Mutating a nanobody against a Treponema RelE/StbE toxin

The target is a RelE/StbE family addiction module toxin from Treponema.

Target sequence: MAYKVRIADTAKANLDEIIRYIAEKLSNSKAAVSLLADFEKCKNNLKDLPYMYPLCNDTRLQKKGYRRFLFYKNYVALYSINDKGKIVNILHIFYAECDYAKSV

Starting nanobody, numbered sequentially along the chain: QVQLVESGGGLVQPGGSLRLSCAASGRGSNILAMNWVRQPPGKGLEWVSGITAITDRTTYADSVEGRFTIIRDNDKKMVYLQMTSLKTEDTAVYYCAKGLRGGKTEPLDYEGQGTQVTVSS

Backbone model:
Amino acid sequence: MAYKVRIADTAKANLDEIIRYIAEKLSNSKAAVSLLADFEKCKNNLKDLPYMYPLCNDTRLQKKGYRRFLFYKNYVALYSINDKGKIVNILHIFYAECDYAKSV
Amino acid sequence: QVQLVESGGGLVQPGGSLRLSCAASGRGSNILAMNWVRQPPGKGLEWVSGITAITDRTTYADSVEGRFTIIRDNDKKMVYLQMTSLKTEDTAVYYCAKGLRGGKTEPLDYEGQGTQVTVSS
């Protein structure tokens, strides 16, 4: 049975801030659309392959079983798997060189 | 390709309500963001509202915030604009447009004929 992929409110806010910055502040709507498309592609893979992406590098997040995927060059999405409920929760989205482990 | 068809316009009195519909047809689910734009008589295009499909974040022009609601129904491939408390200045041809609203120099692409909304006593 395929997993249901949910996006937490925090991750939605992260994503909206990123796309708004690129589309509006940088006047680059094409790049913002491409970022969203790449995010959706990676997110859709999680329906059937929730474990395809690696665990987080941070030891604390790794012990929690948190995983991450990279999209659109240097953005990272942090997610967890509720295997019993067949749910993937996308929790946070950060720029990859940010020390996001301190923020979660 | 996705084609967009607007409907639901009409003549309404000030203070009235209308719901505009934007039907998306064609193959795929590649529409990541949808917008309503309008053209008042004798004026240029004005952005009204937008919704981002993945996050369902909605945004509104200051002139319509609190009165208009953008709604997406992905199963029906529909986007709606629920308009309430209509004013004479809302009179315009309304178009739906795909894409993200960029800066001032990046206009949204619309391809439909639009739907006329006339607010008059």

However plausible they look, the structures and binding effects described here are predictions, not measurements.

Trial 1 mutates the binder with R57Y and L100Y. The variant's predicted interaction loses a great deal of strength against the starting design. Binder R57 originally rests against target D16, while L100 touches target A32, V33 and L36 and makes a backbone hydrogen bond to S29. The variant has no reliable pose. Tyrosine may crowd that hydrophobic patch, but either mutation could be responsible. The starting design remains the incumbent, the best so far.

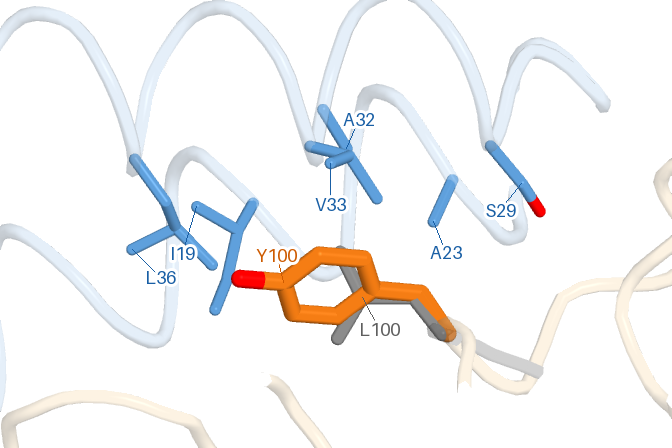
L100Y laid onto the earlier pose, with the old side chain gray, the new one orange and target residues, including A32, V33 and L36, blue. Only one of the repeated predictions is pictured each time, with dashes for its possible hydrogen bonds; the description keeps to bonds found in a majority of the models.

In trial 2, T55I yields a binder predicted to be tighter. Threonine lies against target K12, L15 and D16 and hydrogen bonds to D16. Isoleucine gives up the bond but keeps those neighbors, suggesting that nonpolar bulk beside L15 and the stem of K12 is worth more than a hydroxyl. T55I is carried forward.

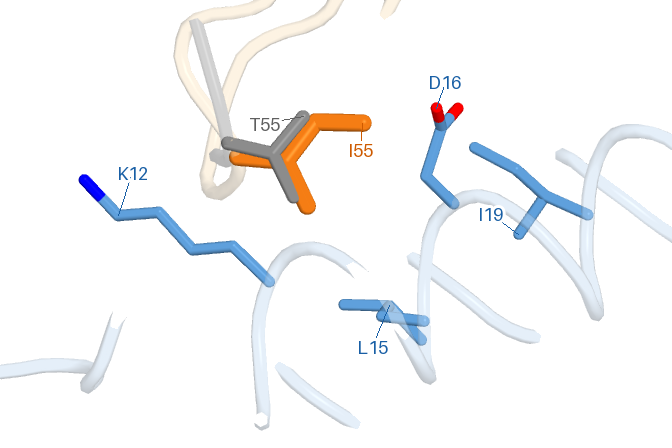
T55I beside target K12, L15, D16 and I19.

Trial 3 is mutant L32F, and its predicted binding is greatly diminished. Leucine sits against helical target residues L36 and A37, where a rigid ring may not fit, although there is no trustworthy pose to confirm this. The incumbent stands.

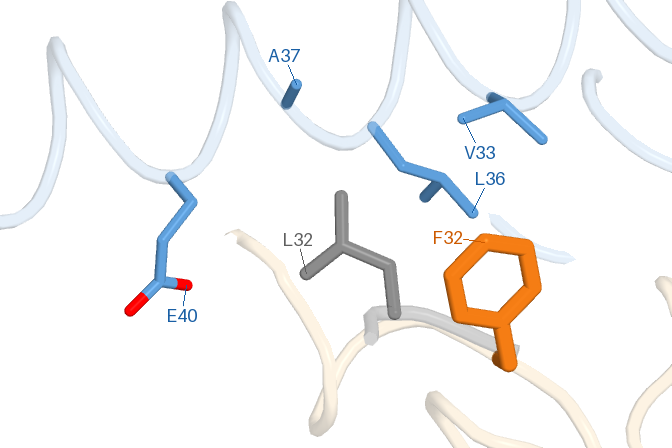
L32F near target V33, L36, A37 and E40.

Relative to the incumbent, L32V with L100V in trial 4 is predicted to disfavor complex formation. Binder position 32 loses target A37 and position 100 loses target I19, while binder T52 gains contact with target L36. The valines' shorter reach may explain the decline, and neither is kept.

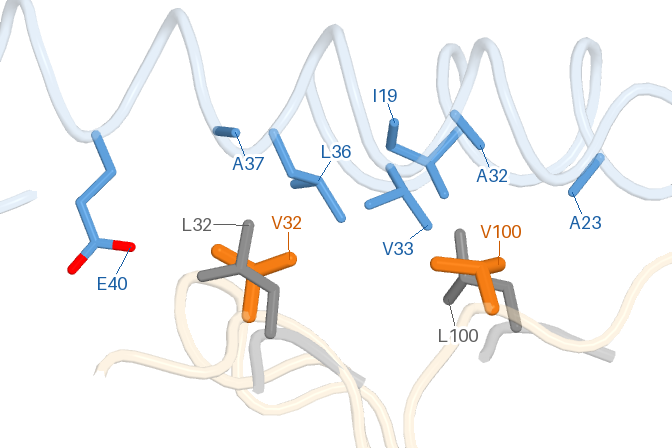
L100V and L32V with target I19, A32, V33, L36 and A37.

Trial 5 pairs T52I with L100I, and the modelled interaction gains strength over the incumbent. Binder T52 only grazes target I19 and L36, whereas I52 settles against L36. Binder I100 retains leucine's contacts and adds target L36, and binder I54 now reaches target I7. Fuller burial of this hydrophobic face is a likely reason, though this trial cannot divide the credit. Both mutations are kept.

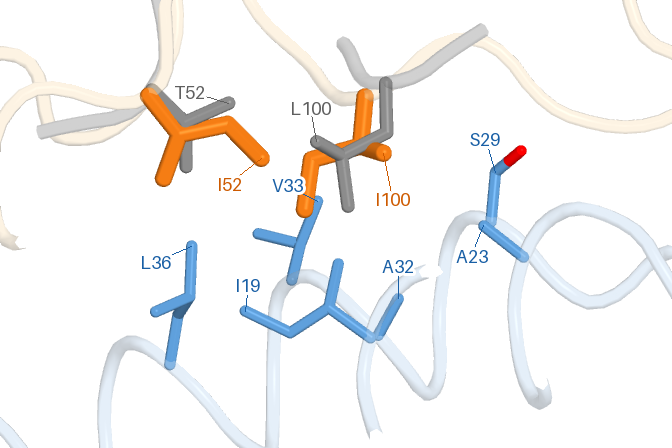
L100I and T52I with target I19, A32, V33 and L36.

Applied together in trial 6, L32V and I100V yield a binder predicted to be about equivalent to the incumbent, which stays. Binder V32 loses target A37 and E40, and V100 loses target I19 and L36. This variant differs from that of trial 4 only by T52I, yet matches a stronger incumbent, which points to a real contribution from binder I52.

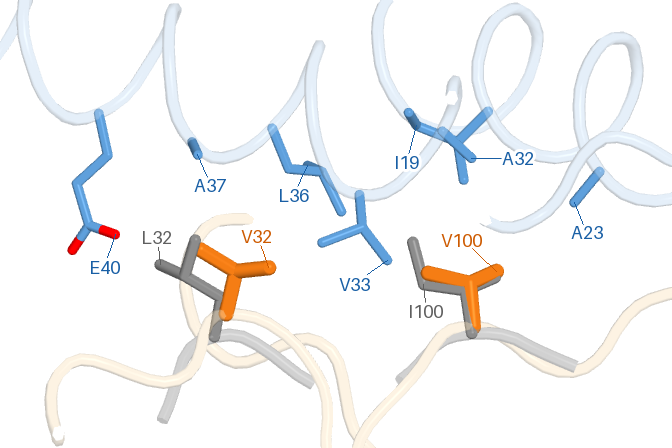
I100V and L32V with target I19, V33, L36, A37 and E40.

Trial 7 is the double mutant I54Y and G103L, with predicted binding roughly preserved. Binder Y54 keeps target I7, F39 and E40, adds L36 and K43, and hydrogen bonds to E40. Binder L103, like glycine, only skims the target, and binder I55 trades target K12 for I19. The added contacts bring no clear benefit, so neither mutation is adopted.

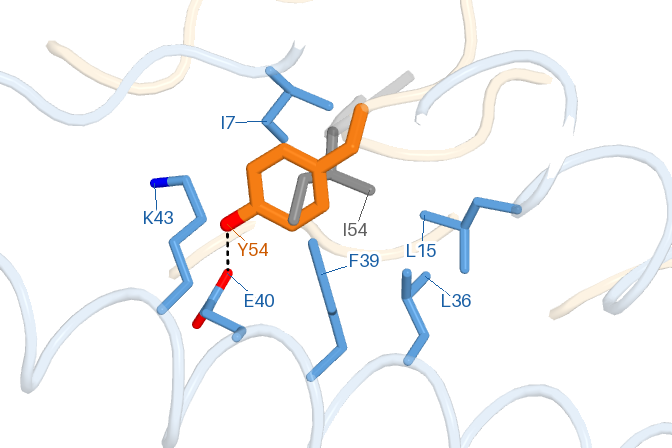
I54Y among target I7, L36, F39, E40 and K43.

Relative to the incumbent, G99L with G102Y in trial 8 is predicted to strongly disfavor the complex. Binder position 99 stays marginal. Binder Y102 meets target D16, I19, R20 and E24 and hydrogen bonds to D16, but glycine's backbone bond to target S29 disappears. Glycine permits backbone shapes that other residues resist, so either replacement may distort the loop. Both are dropped.

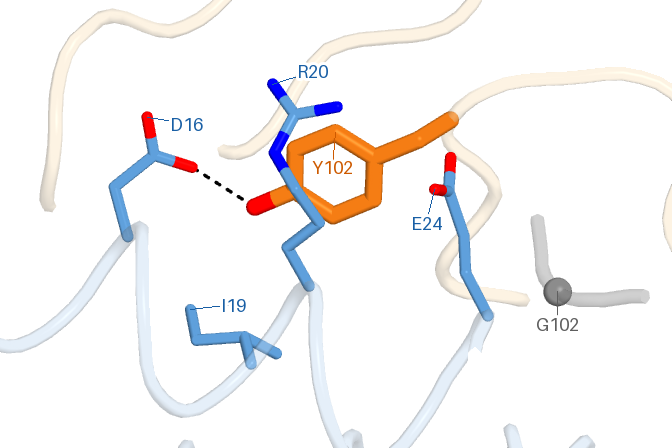
G102Y near target D16, I19, R20 and E24, with the old binder laid onto the new pose.

Trial 9 tests L32V alone, and the computed interaction keeps about the incumbent's strength. Valine holds target L36 and A37 while losing E40, so that contact appears dispensable. The incumbent is unchanged.

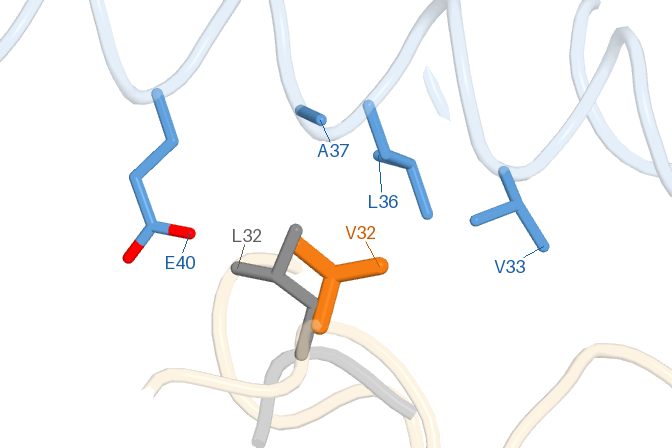
L32V beside target V33, L36, A37 and E40.

In trial 10, N30L and I54H yield a binder predicted to be much looser. Binder position 30 hardly reaches target E40 either way. Binder H54 keeps target I7 and F39, adds K43 and hydrogen bonds to E40, while binder I55 loses target K12. Burying a polar ring may cost more than the bond repays, but N30L could also be at fault. Neither is kept.

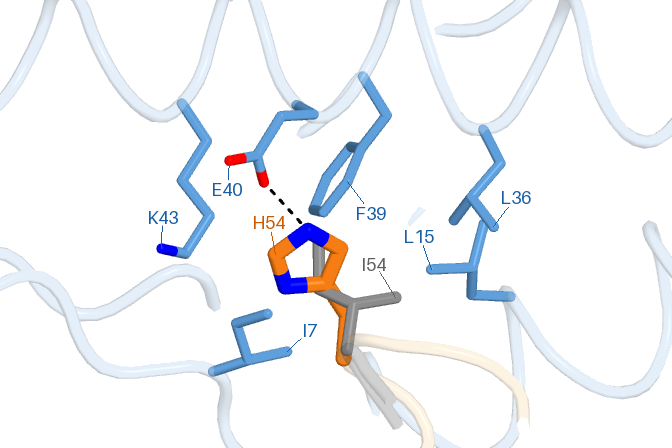
I54H among target I7, F39, E40 and K43.

Trial 11 is the double mutant G99V and G102H, and predicted binding is sharply diminished. In the incumbent, G99 brushes target V33 and G102 bonds through its backbone to target S29. The variant cannot be placed with confidence, but the result again suggests that this loop needs at least one of these glycines. Both glycines stay.

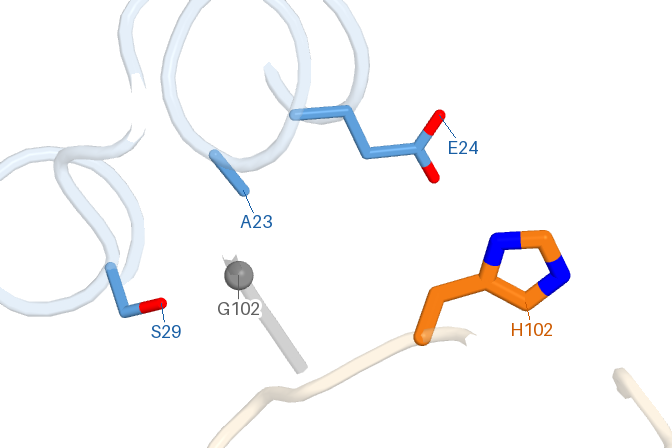
G102H laid onto the earlier pose, near target A23, E24 and S29.

Compared with the incumbent, I100F in trial 12 is expected to disfavor complex formation. The ring still covers target I19, A32, V33 and L36, and binder I52 gains I19, but binder positions 100 and 102 both lose their backbone bonds to target S29. The larger side chain probably displaces the loop, and moving binder R57 away from the like charge of target R20 does not compensate. Isoleucine stays.

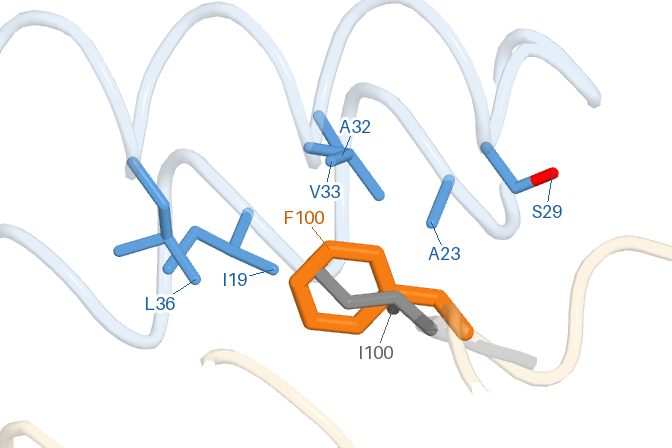
I100F with target I19, S29, A32, V33 and L36.

Trial 13 combines I54H and R57K, and the predicted interaction loses much of its strength. The incumbent's I54 lies against target I7, F39 and E40, and its R57 forms a salt bridge with target D16. Without a dependable pose the cause is unclear, though histidine at 54 is shared with trial 10. Both mutations are discarded.

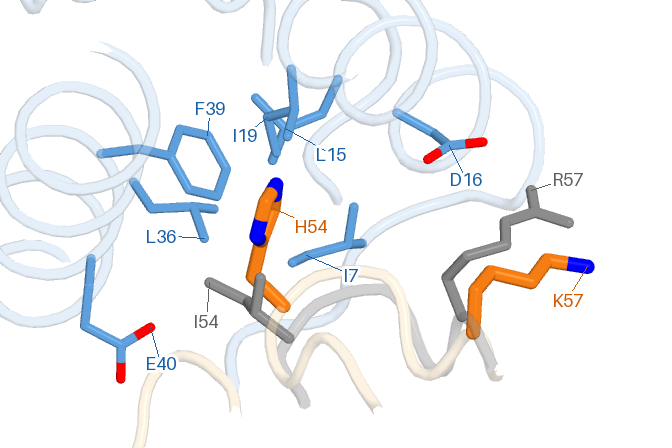
I54H and R57K laid onto the earlier pose, near target I7, D16, F39 and E40.

G103H, applied in trial 14, yields a binder modelled as roughly equivalent to the incumbent. Glycine skims target A23 and S27, and histidine adds only a glancing approach to E24. This position seems peripheral, and the mutation is not retained.

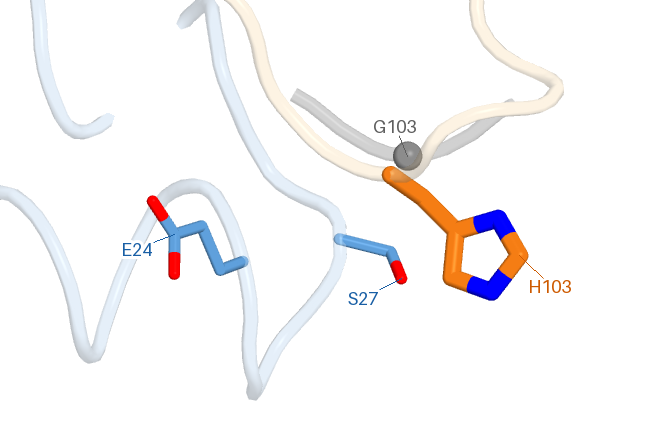
G103H near target E24 and S27.

Trial 15 is the double mutant I52Y and R101N, with predicted binding greatly diminished. Binder position 52 moves from target L36 to I19, while position 101 remains marginal. Binder E106 gains contacts with target S27 and N28, but binder I54 loses target I7, I55 loses target L15, and D56 loses its salt bridge to target K12. The binder appears to shift, perhaps to accommodate tyrosine, although the mutations are not separated. The incumbent stands.

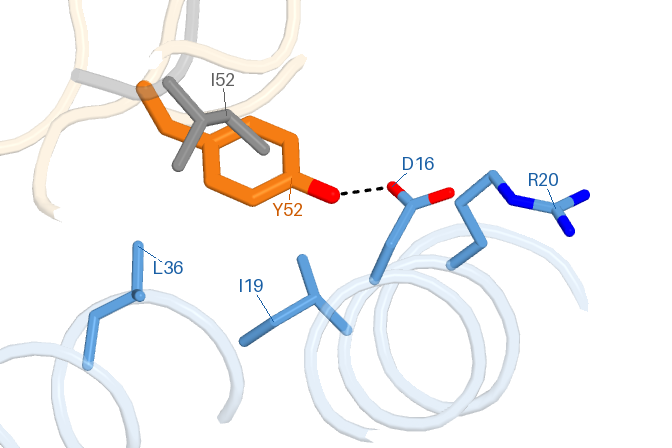
I52Y with target D16, I19, R20 and L36.

Relative to the incumbent, L32V with A53P in trial 16 is predicted to favor complex formation. Binder V32 keeps target L36 and A37 and exchanges E40 for V33. Binder position 53 makes no lasting contact before or after. Since L32V alone is neutral, proline seems to make the difference, at least alongside valine. Contacts do not explain its effect, but it may stiffen the loop carrying binder I54 and I55. Both mutations are carried forward.

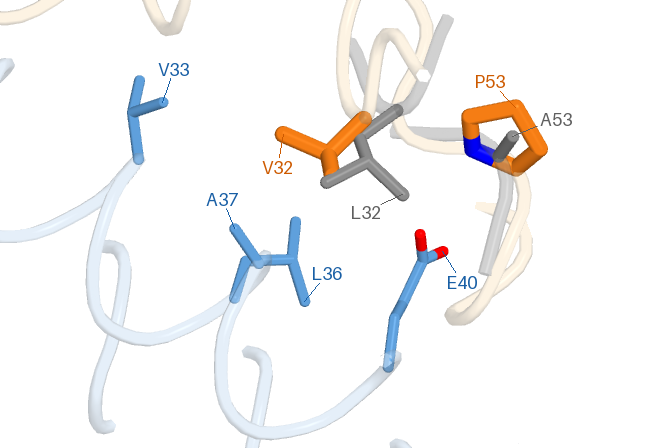
L32V and A53P with target V33, L36, A37 and E40.

Trial 17 introduces D56E and G99Y, and the computed interaction is far weaker than the new incumbent's. No reliable pose emerges. A longer acid could misalign binder D56's salt bridge to target K12, or tyrosine could crowd the loop near target V33. Neither is kept.

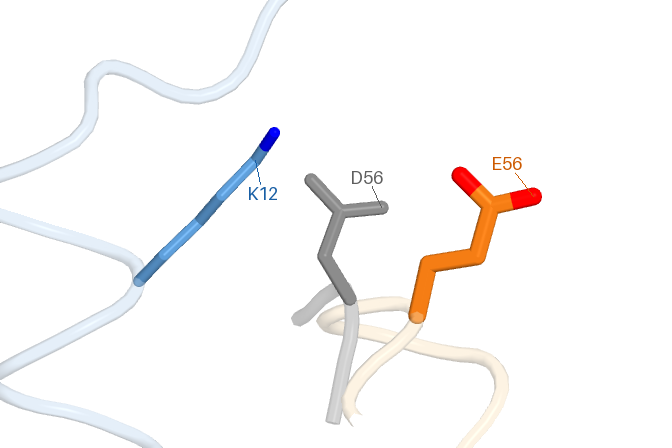
D56E laid onto the earlier pose, beside target K12.

In trial 18, I55D and I100G yield a binder predicted to be far looser, with no confident placement. Aspartate would bring a negative charge beside target L15 and D16, and glycine would remove the side chain covering target I19, A32 and V33. Either could be costly, and both isoleucines stay.

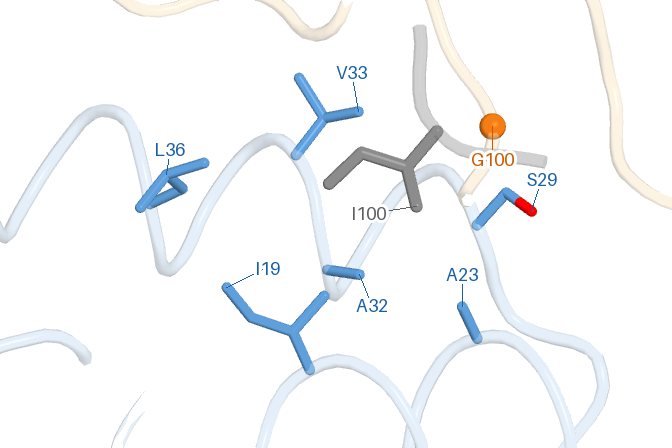
I100G laid onto the earlier pose, near target I19, A32, V33 and L36.

Trial 19 is mutant I100V, and predicted binding is about preserved. Valine loses target I19 but keeps A32, V33 and the backbone bond to S29, which apparently suffice in this background. The incumbent stays.

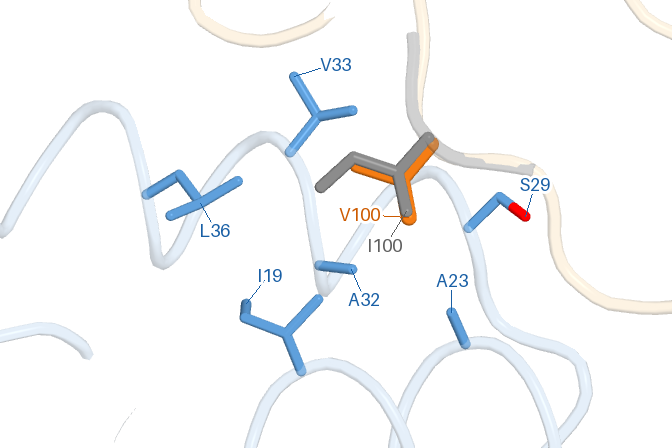
I100V with target I19, S29, A32 and V33.

The best design overall carries L32V, T52I, A53P, T55I and L100I. It is predicted to bind far better than the start, with moderate confidence in the modelled interface.

Final sequence: QVQLVESGGGLVQPGGSLRLSCAASGRGSNIVAMNWVRQPPGKGLEWVSGIIPIIDRTTYADSVEGRFTIIRDNDKKMVYLQMTSLKTEDTAVYYCAKGIRGGKTEPLDYEGQGTQVTVSS

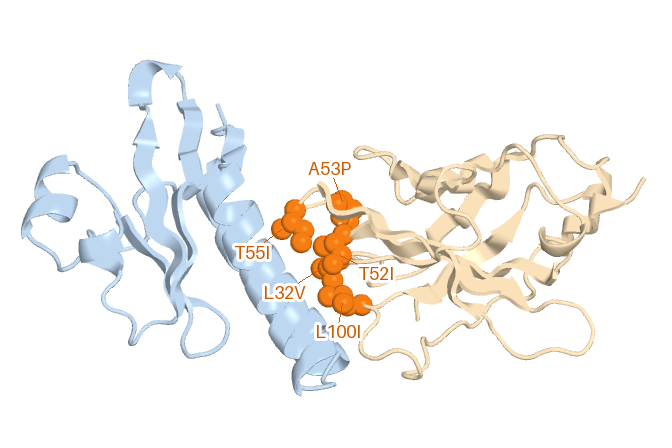
The whole final complex, with the target pale blue, the binder pale orange and side chains that differ from the start as orange spheres.

The predictions favor a binder that covers this target's helical face with medium-sized aliphatic side chains. They favor isoleucine at binder 55 against target K12, L15 and D16, isoleucine at 52 near target L36, and isoleucine or valine at 100 against target A32 and V33. Valine at binder 32 suits target V33, L36 and A37, with the gain appearing when proline occupies binder 53. At binder 54, isoleucine fits against target I7 and F39, and tyrosine appears tolerated.

Around this core, the favored design keeps salt bridges from binder D56 to target K12 and from binder R57 to target D16. It also hydrogen bonds to target S29 through binder E106 and the backbone at 100 and 102. The predictions argue against phenylalanine at binder 32 or 100. From paired mutations only, they also caution against replacing binder G99 or G102, and against tyrosine at 52, histidine at 54, aspartate at 55, and glycine or tyrosine at 100.